# Editing a nanobody against a bacterial HicB-like antitoxin

The target is a bacterial HicB-like antitoxin domain-containing protein, possibly just one domain of it: MRYTIIIEHGPENFSAYAPDFPGCVAAANTERETLALMKEALEMHIEDMRERGEPIPQPSEIREVEVAA

The starting binder is a nanobody (VHH): EVQLVESGGGLVQAGESLRLSCAASGSISSAYSAGWYRQPPGKQREGVAAIAPNDNTYYAESVKGRFAISKANAKNTVYLQMNSLRPEDTAVYYCKVLYPSGMYWGQGTQVTVSS

This is the structural model for those sequences.
Amino acid sequence: MRYTIIIEHGPENFSAYAPDFPGCVAAANTERETLALMKEALEMHIEDMRERGEPIPQPSEIREVEVAA
Amino acid sequence: EVQLVESGGGLVQAGESLRLSCAASGSISSAYSAGWYRQPPGKQREGVAAIAPNDNTYYAESVKGRFAISKANAKNTVYLQMNSLRPEDTAVYYCKVLYPSGMYWGQGTQVTVSS
């Protein structure tokens, strides 16, 4: 399955969260490292959810809209 | 193996505040993330708040503006300040910390908010 990751750029590093899994976050010095940590974090969290018998959320869809700025 | 111990739960009235603490046996500064989840009666466990190593914070929409997560690396402790509590905040609250070595959960602490 493919889940959306939101990347935030800080002054010194990157952080990320997953909208479909509130509470799953990671941070690292590069975007690439941050995404790798998020993948590991989500895989561990999803495995824990399965062991508890919790339903795995379906991936959210991303849409973009143009707005006047 | 890392152990997490929550404290600070209890019975309060709506509108009051509580502060939860999660003491870790390992270094919080080496964690990939730390956070709080809750399991309301008869419901699935849900994410409440999380803090990244860069101190960015993330919140469930239902608690934004009322709850604040923080950590004290020197004390290996993660906090959840819960203000303006509502009966729907009633749940067992769990601490979760993700380390390079694995993901760990605390035993949970009961928070009950009466009207």

The site on the target spans strands bearing Ser15, Tyr17 and Val25 to Ala27, loop residues including Pro22 and Gly23, and a helical face from Leu37 to Arg52. The binder meets it with its three CDR loops and part of its framework. Residues are numbered sequentially along each chain, without an antibody numbering scheme, and every edit is to the binder. All structures and binding outcomes here are computed, not measured in a laboratory.

## Round 1: p.Tyr58Trp

Problem. Tyr58 in CDR2 hydrogen-bonds to target Glu8 and Ser15 and lies against Glu8, Tyr17 and Val25. Is the p.Tyr58Trp variant predicted to bind more tightly than the starting design?

Solution. Yes, more tightly, and it becomes the running best. Trp58 gives up both hydrogen bonds but covers target Tyr17, Pro22, Gly23 and Val25. Binder Asn54 and Asn56 also settle against target Ala27 and Ser15, respectively. The broader ring probably suits this largely nonpolar patch.

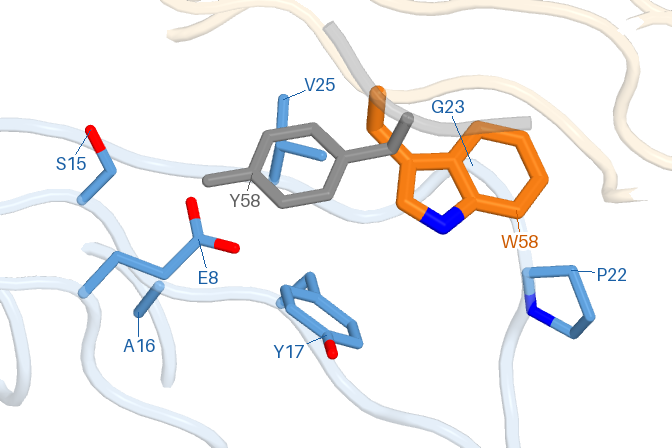
The p.Tyr58Trp edit, with the old side chain gray, the new one orange, and target residues including Tyr17, Pro22, Gly23 and Val25 blue. The close-ups each come from a single predicted structure, whose polar contacts are dashed; only those that persist from model to model count as bonds in the text.

## Round 2: p.Pro100Gln

Problem. Pro100 in CDR3 only grazes target Met44. Would p.Pro100Gln strengthen the modelled grip?

Solution. No, it stays roughly where it was, so the running best stands. Glutamine grazes Met44 too, suggesting that this position contributes little to the interface.

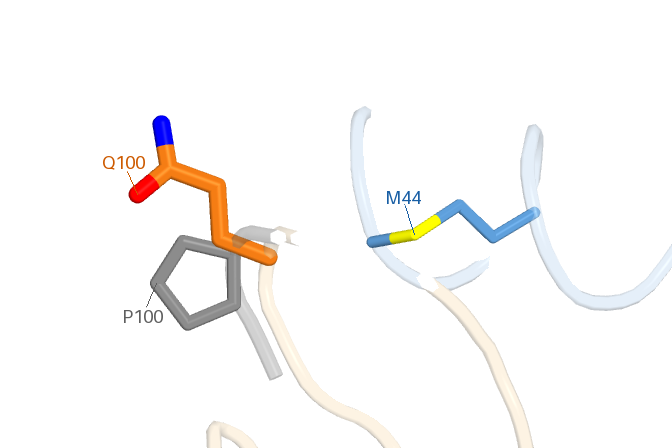
The p.Pro100Gln edit beside target Met44.

## Round 3: p.Tyr99His

Problem. Tyr99 in CDR3 makes slight contact with target Met44. Would p.Tyr99His make predicted binding worse or better?

Solution. Worse, so Tyr99 stays. Histidine has no consistent target contact, and binder Asn54 loses touch with target Ala27. These small changes hardly explain the result, though tyrosine may help support the loop.

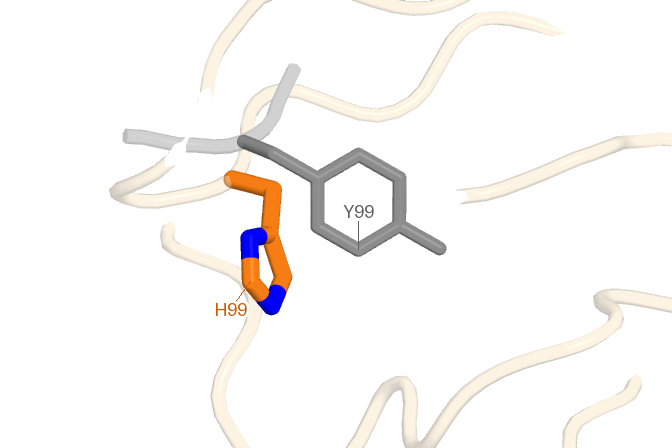
The p.Tyr99His edit, with no target residue near enough to draw.

## Round 4: p.Tyr32Ser

Problem. Tyr32 in CDR1 rests against target Leu37. Is p.Tyr32Ser expected to hurt the grip?

Solution. No, binding should hold steady, and the running best is unchanged. Serine only brushes target Val25, Ala26 and Leu37. Binder Trp105 gains contact with target His45, while binder Asn54 loses Ala27. The aromatic ring appears dispensable here.

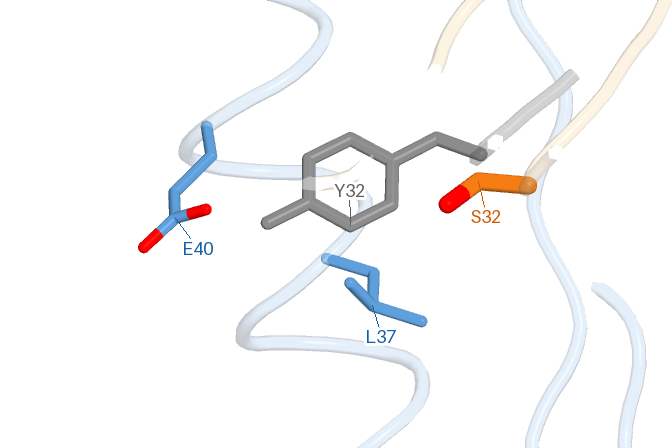
The p.Tyr32Ser edit near target Leu37 and Glu40.

## Round 5: p.Ser33Ile

Problem. Ser33 in CDR1 sits against target Val25. Going by the prediction, would you keep p.Ser33Ile or drop it?

Solution. Drop it; predicted binding suffers. The variant cannot be placed reliably on the target, so there are no new contacts to read. Isoleucine branches right beside the backbone and may fit poorly against this strand.

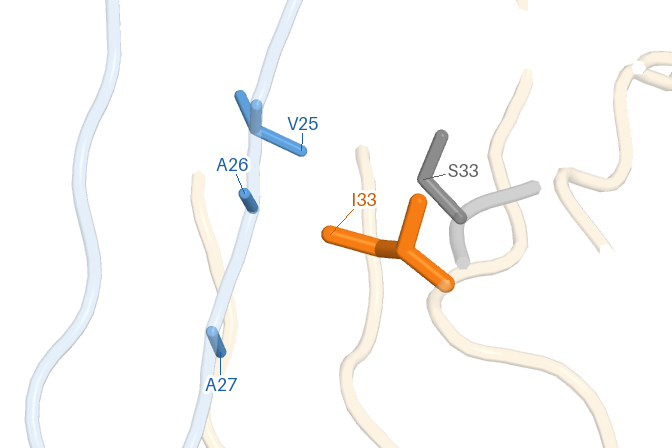
The p.Ser33Ile edit beside target Val25, Ala26 and Ala27.

## Round 6: p.Ala50Leu

Problem. Ala50 in CDR2 touches target Gly23 and Val25. Does the p.Ala50Leu variant bind more tightly in the model than the running best?

Solution. No, far less tightly, and Ala50 stays. No dependable binding arrangement emerges. Glycine lets a partner approach very closely, so alanine's methyl group probably fills the available room and leucine overfills it.

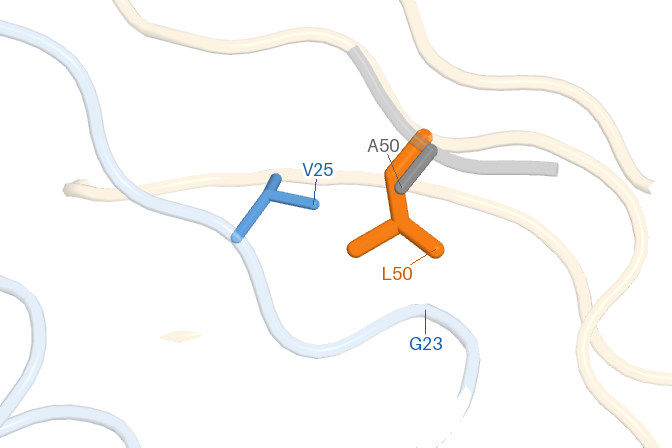
The p.Ala50Leu edit facing target Gly23 and Val25.

## Round 7: p.Met103Thr

Problem. Met103 in CDR3 lies along His45 and Asp48 of the target helix. Would p.Met103Thr strengthen the predicted grip?

Solution. No, it weakens it, and the edit is discarded. The binder's placement becomes uncertain. A short, polar threonine likely cannot cover the helix as the long, flexible methionine does.

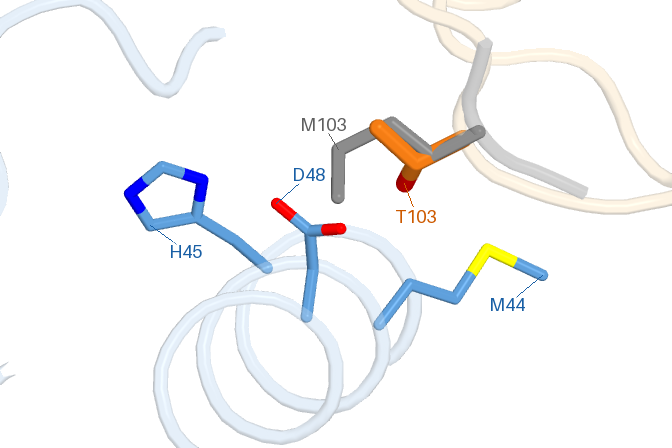
The p.Met103Thr edit near target Met44, His45 and Asp48.

## Round 8: p.Ser33Phe

Problem. The running best still has Ser33 against target Val25. Would p.Ser33Phe make computed binding worse or better?

Solution. Worse, so serine remains. Again the model finds no convincing complex. Phenylalanine lacks isoleucine's branch beside the backbone, so branching alone cannot explain both results. Losing the hydroxyl group may matter.

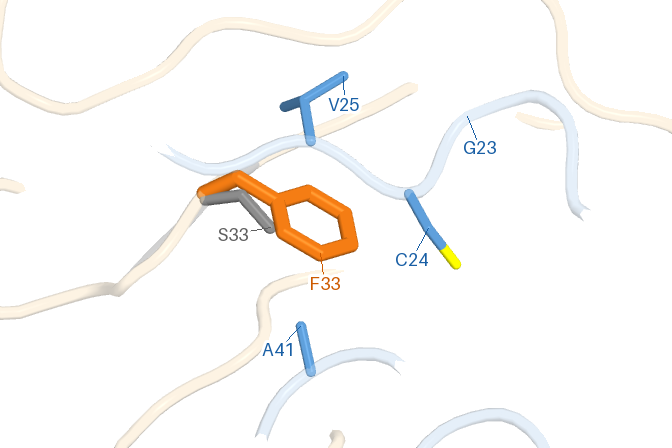
The p.Ser33Phe variant laid onto the earlier design's pose, near target Gly23, Cys24, Val25 and Ala41.

## Round 9: p.Leu98Glu

Problem. Leu98 in CDR3 nestles against target Ala41 and Met44. Would p.Leu98Glu hurt the modelled grip?

Solution. Yes, it weakens predicted binding and is not kept. Glu98 retains only Ala41, although binder Tyr32 now reaches target Met44. A negative charge is probably costly on this nonpolar patch, especially with target Glu40 nearby.

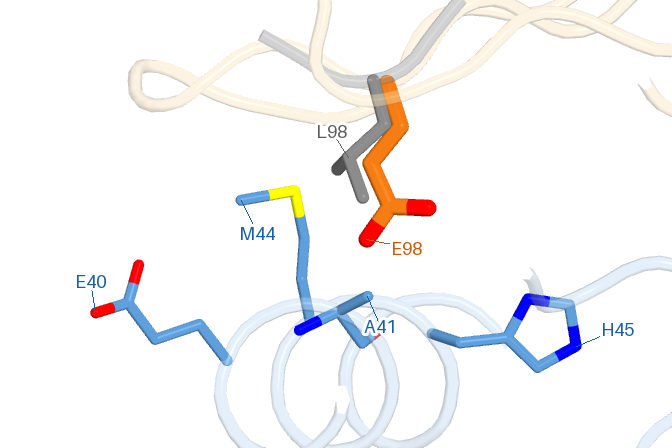
The p.Leu98Glu edit beside target Glu40, Ala41, Met44 and His45.

## Round 10: p.Ala52Ile

Problem. Ala52 in CDR2 skims target Val25, Ala26 and Ala27. On predicted binding, would you keep p.Ala52Ile or drop it?

Solution. Either way; it hardly shifts, and the running best stands. Isoleucine presses against all three residues, and binder Arg45 and Trp105 gain contact with target Glu54 and His45, respectively. However, binder Ala50 loses target Gly23 and binder Asn54 loses Ala27, while binder Tyr37 moves its hydrogen bond from the target backbone at Pro22 to Gly23. Gains and losses seem to cancel.

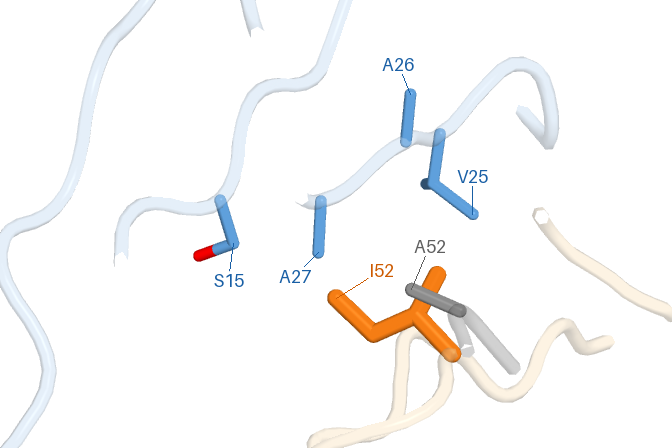
The p.Ala52Ile edit beside target Ser15, Val25, Ala26 and Ala27.

## Round 11: p.Asn56His

Problem. Asn56 in CDR2 rests on target Ser15 and hydrogen-bonds to it. Is the p.Asn56His variant predicted to bind more tightly than the running best?

Solution. No, about as tightly, so Asn56 stays. Histidine still touches Ser15 but hydrogen-bonds to target Glu8 instead, apparently an even exchange of polar partners.

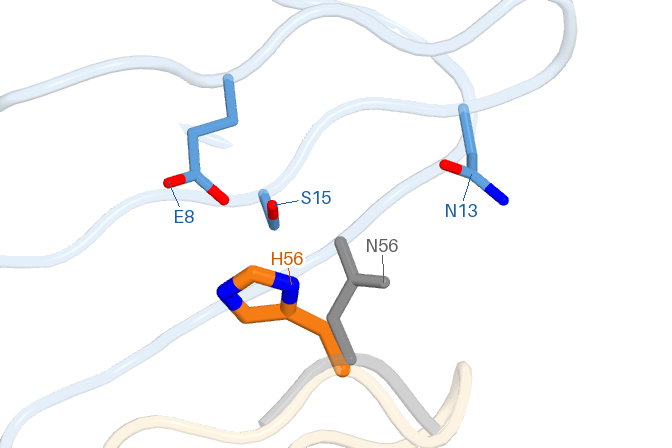
The p.Asn56His edit near target Glu8, Asn13 and Ser15.

## Round 12: p.Ser33Val

Problem. Ser33 contacts target Val25, and valine is smaller than the replacements tried there so far. Would p.Ser33Val strengthen the computed grip?

Solution. No, it weakens it, and the edit is set aside. The variant has no trustworthy placement. Even a modest hydrocarbon side chain fares poorly, so size seems unlikely to be the whole reason.

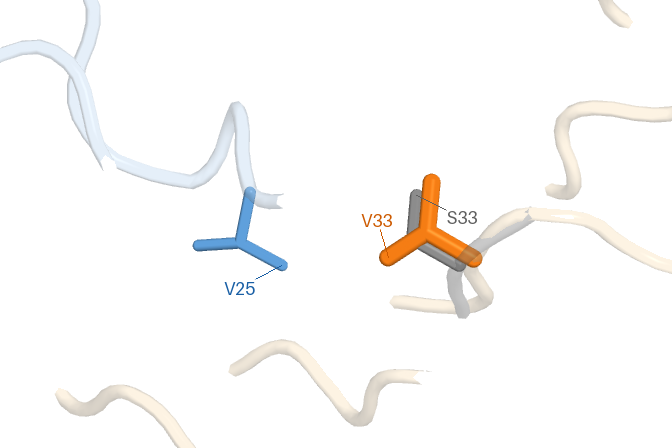
The p.Ser33Val edit beside target Val25.

## Round 13: p.Ser33Tyr

Problem. Serine still occupies binder position 33, against target Val25. Would p.Ser33Tyr make predicted binding worse or better?

Solution. Neither, and the running best is retained. Tyr33 lies against target Cys24 and Val25, while binder Asn54 loses target Ala27. A large residue can therefore fit. Serine and tyrosine share a hydroxyl that isoleucine, phenylalanine and valine lack, but Tyr33 shows no hydrogen bond to the target, so the contacts leave the pattern unexplained.

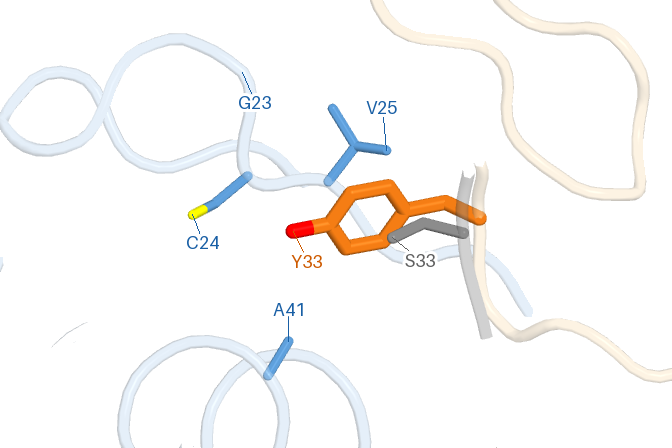
The p.Ser33Tyr edit near target Gly23, Cys24, Val25 and Ala41.

## Round 14: p.Trp58Ala

Problem. Trp58 in CDR2 covers target Tyr17, Pro22, Gly23 and Val25. Would p.Trp58Ala hurt the predicted grip?

Solution. Yes, severely, so Trp58 stays. The model no longer settles on a bound position. With tryptophan ahead of tyrosine and alanine far behind, a broad ring here appears to anchor the interface.

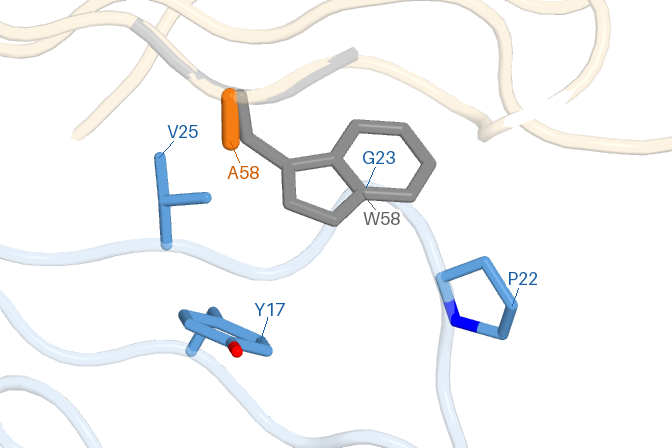
The p.Trp58Ala variant laid onto the earlier design's pose, facing target Tyr17, Pro22, Gly23 and Val25.

## Round 15: p.Pro53Ser

Problem. Pro53 in CDR2 makes only glancing contact with target Ala27. Judging by the model, would you keep p.Pro53Ser or drop it?

Solution. Keep it; predicted binding improves greatly, making this the running best. Serine's contact with Ala27 is just as light. Binder Arg45 and Trp105 gain contact with target Glu54 and His45, respectively, and binder Tyr37 loses its hydrogen bond to the target's Pro22 backbone. Similar shifts brought no benefit in round 10, so they do not explain the gain. Removing proline's backbone constraint may let CDR2 sit more comfortably.

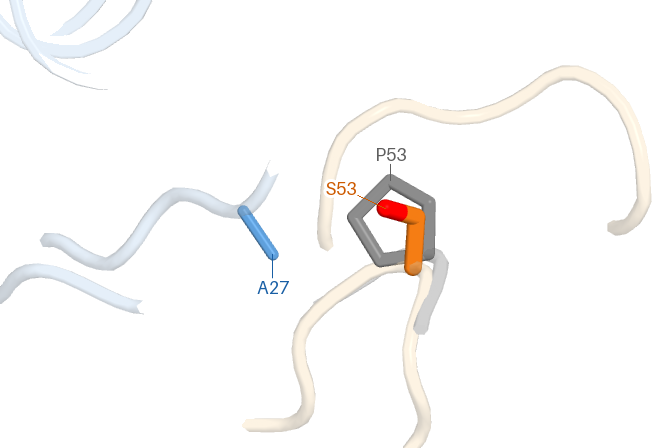
The p.Pro53Ser edit beside target Ala27.

## Round 16: p.Asn54His

Problem. Asn54 in CDR2 hydrogen-bonds to target Asn13 and Ser15 and touches Asn13 and Ala27. Does the p.Asn54His variant bind more tightly in the model than the running best?

Solution. No, about equally, so Asn54 remains. Histidine contacts target Asn13 and Ala28 and hydrogen-bonds to Asn29. Binder Asn56 switches a hydrogen bond from target Glu8 to Asn13, and binder Ala52 gains Ala26. Binder Ser33 and Arg45 lose target Val25 and Glu54, respectively. This polar edge seems to allow comparable arrangements.

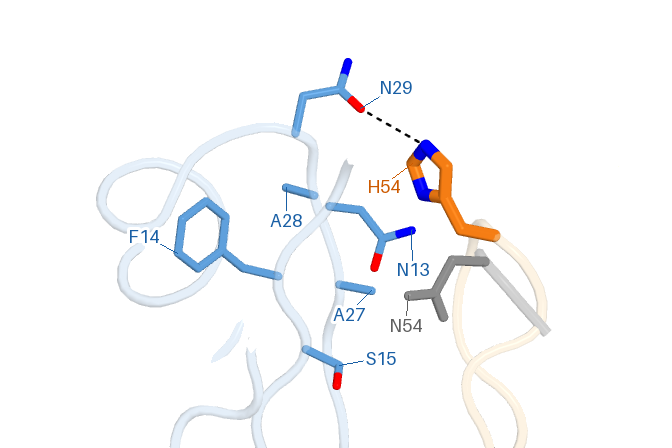
The p.Asn54His edit near target Asn13, Ser15, Ala27, Ala28 and Asn29.

## Round 17: p.Leu98Val

Problem. Leu98 in CDR3 still rests against target Ala41 and Met44. Would p.Leu98Val strengthen the predicted grip?

Solution. Yes, it does, and the variant becomes the running best. Valine only brushes Met44, and binder Ser33 loses contact with target Val25, so the contacts do not account for the improvement. Unlike glutamate, valine keeps the position nonpolar, and its shorter reach may ease crowding against the helix.

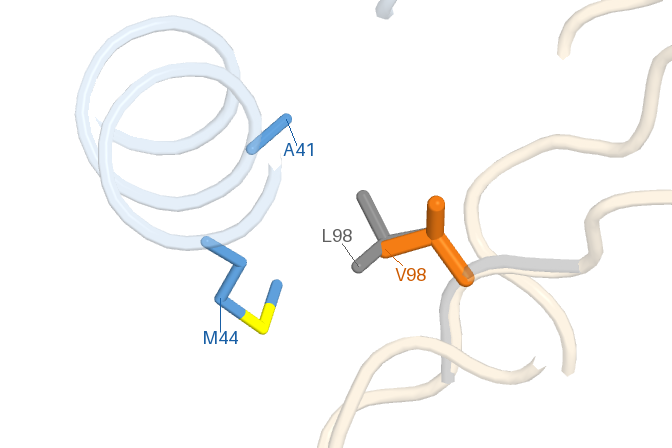
The p.Leu98Val edit facing target Ala41 and Met44.

## Round 18: p.Tyr32Ile

Problem. Tyr32 in CDR1 leans on target Leu37. Would p.Tyr32Ile make computed binding worse or better?

Solution. Better, and the edit is carried forward. Ile32 contacts both Ala26 and Leu37 of the target. Binder Ser33 regains target Val25 and hydrogen-bonds to its backbone, and binder Ala52 meets target Ala26. Isoleucine probably fits between strand and helix more snugly than either the bulky tyrosine or the small serine.

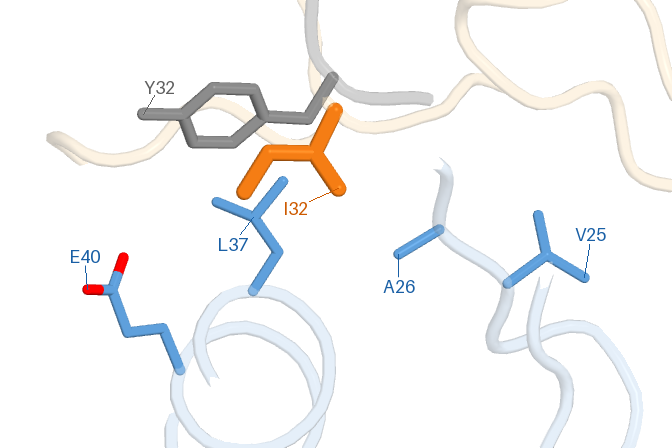
The p.Tyr32Ile edit among target Val25, Ala26, Leu37 and Glu40.

## The resulting design

The best design overall combines p.Tyr32Ile, p.Pro53Ser, p.Tyr58Trp and p.Leu98Val. It is predicted to bind far better than the starting design, with a confidently modelled interface.

Its sequence is: EVQLVESGGGLVQAGESLRLSCAASGSISSAISAGWYRQPPGKQREGVAAIASNDNTWYAESVKGRFAISKANAKNTVYLQMNSLRPEDTAVYYCKVVYPSGMYWGQGTQVTVSS

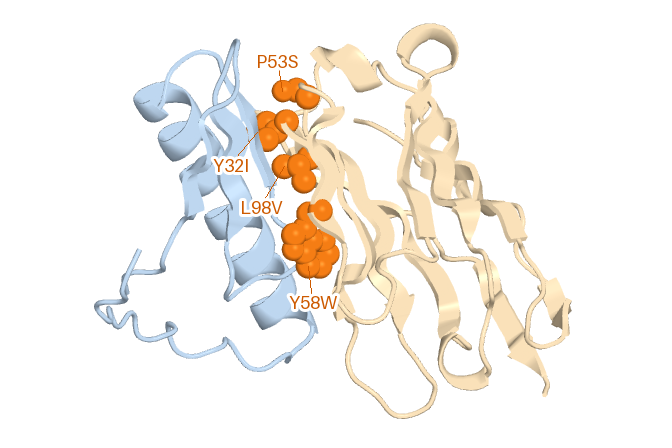
The whole final complex, with the target pale blue, the binder pale orange, and side chains that differ from the start as orange spheres.

## What this target wants from a binder

The predictions favor a broad aromatic residue at binder position 58, with tryptophan the best of those tried, over target Tyr17, Pro22, Gly23 and Val25. Close by, they favor a small Ala50. Serine is preferred to proline at position 53, and in the final model it hydrogen-bonds to the target's Ala27 backbone. Ser33 bonds likewise to the backbone of Val25, although tyrosine is tolerated in its place.

Along the target helix, the predictions favor nonpolar side chains of suitable length: binder Ile32 at Leu37, Val98 at Ala41, and Met103 across Met44, His45 and Asp48. Binder positions 54 and 56 accept asparagine or histidine at the polar edge, while 52 and 100 also tolerate the edits tried.

Several untested binder residues complete the final modelled interface. Tyr37 contacts target Gly23 and His45, Gln44 touches Pro55, Lys96 hydrogen-bonds to His45, and Trp105 hydrogen-bonds to Asp48. Binder Arg45 forms salt bridges with target Asp48 and Glu54, despite lying near the like charge of Arg52.

The predictions argue against shrinking binder position 58 to alanine, enlarging 50 to leucine, placing a negative charge at 98, or using threonine at 103, histidine at 99, or valine, isoleucine or phenylalanine at 33.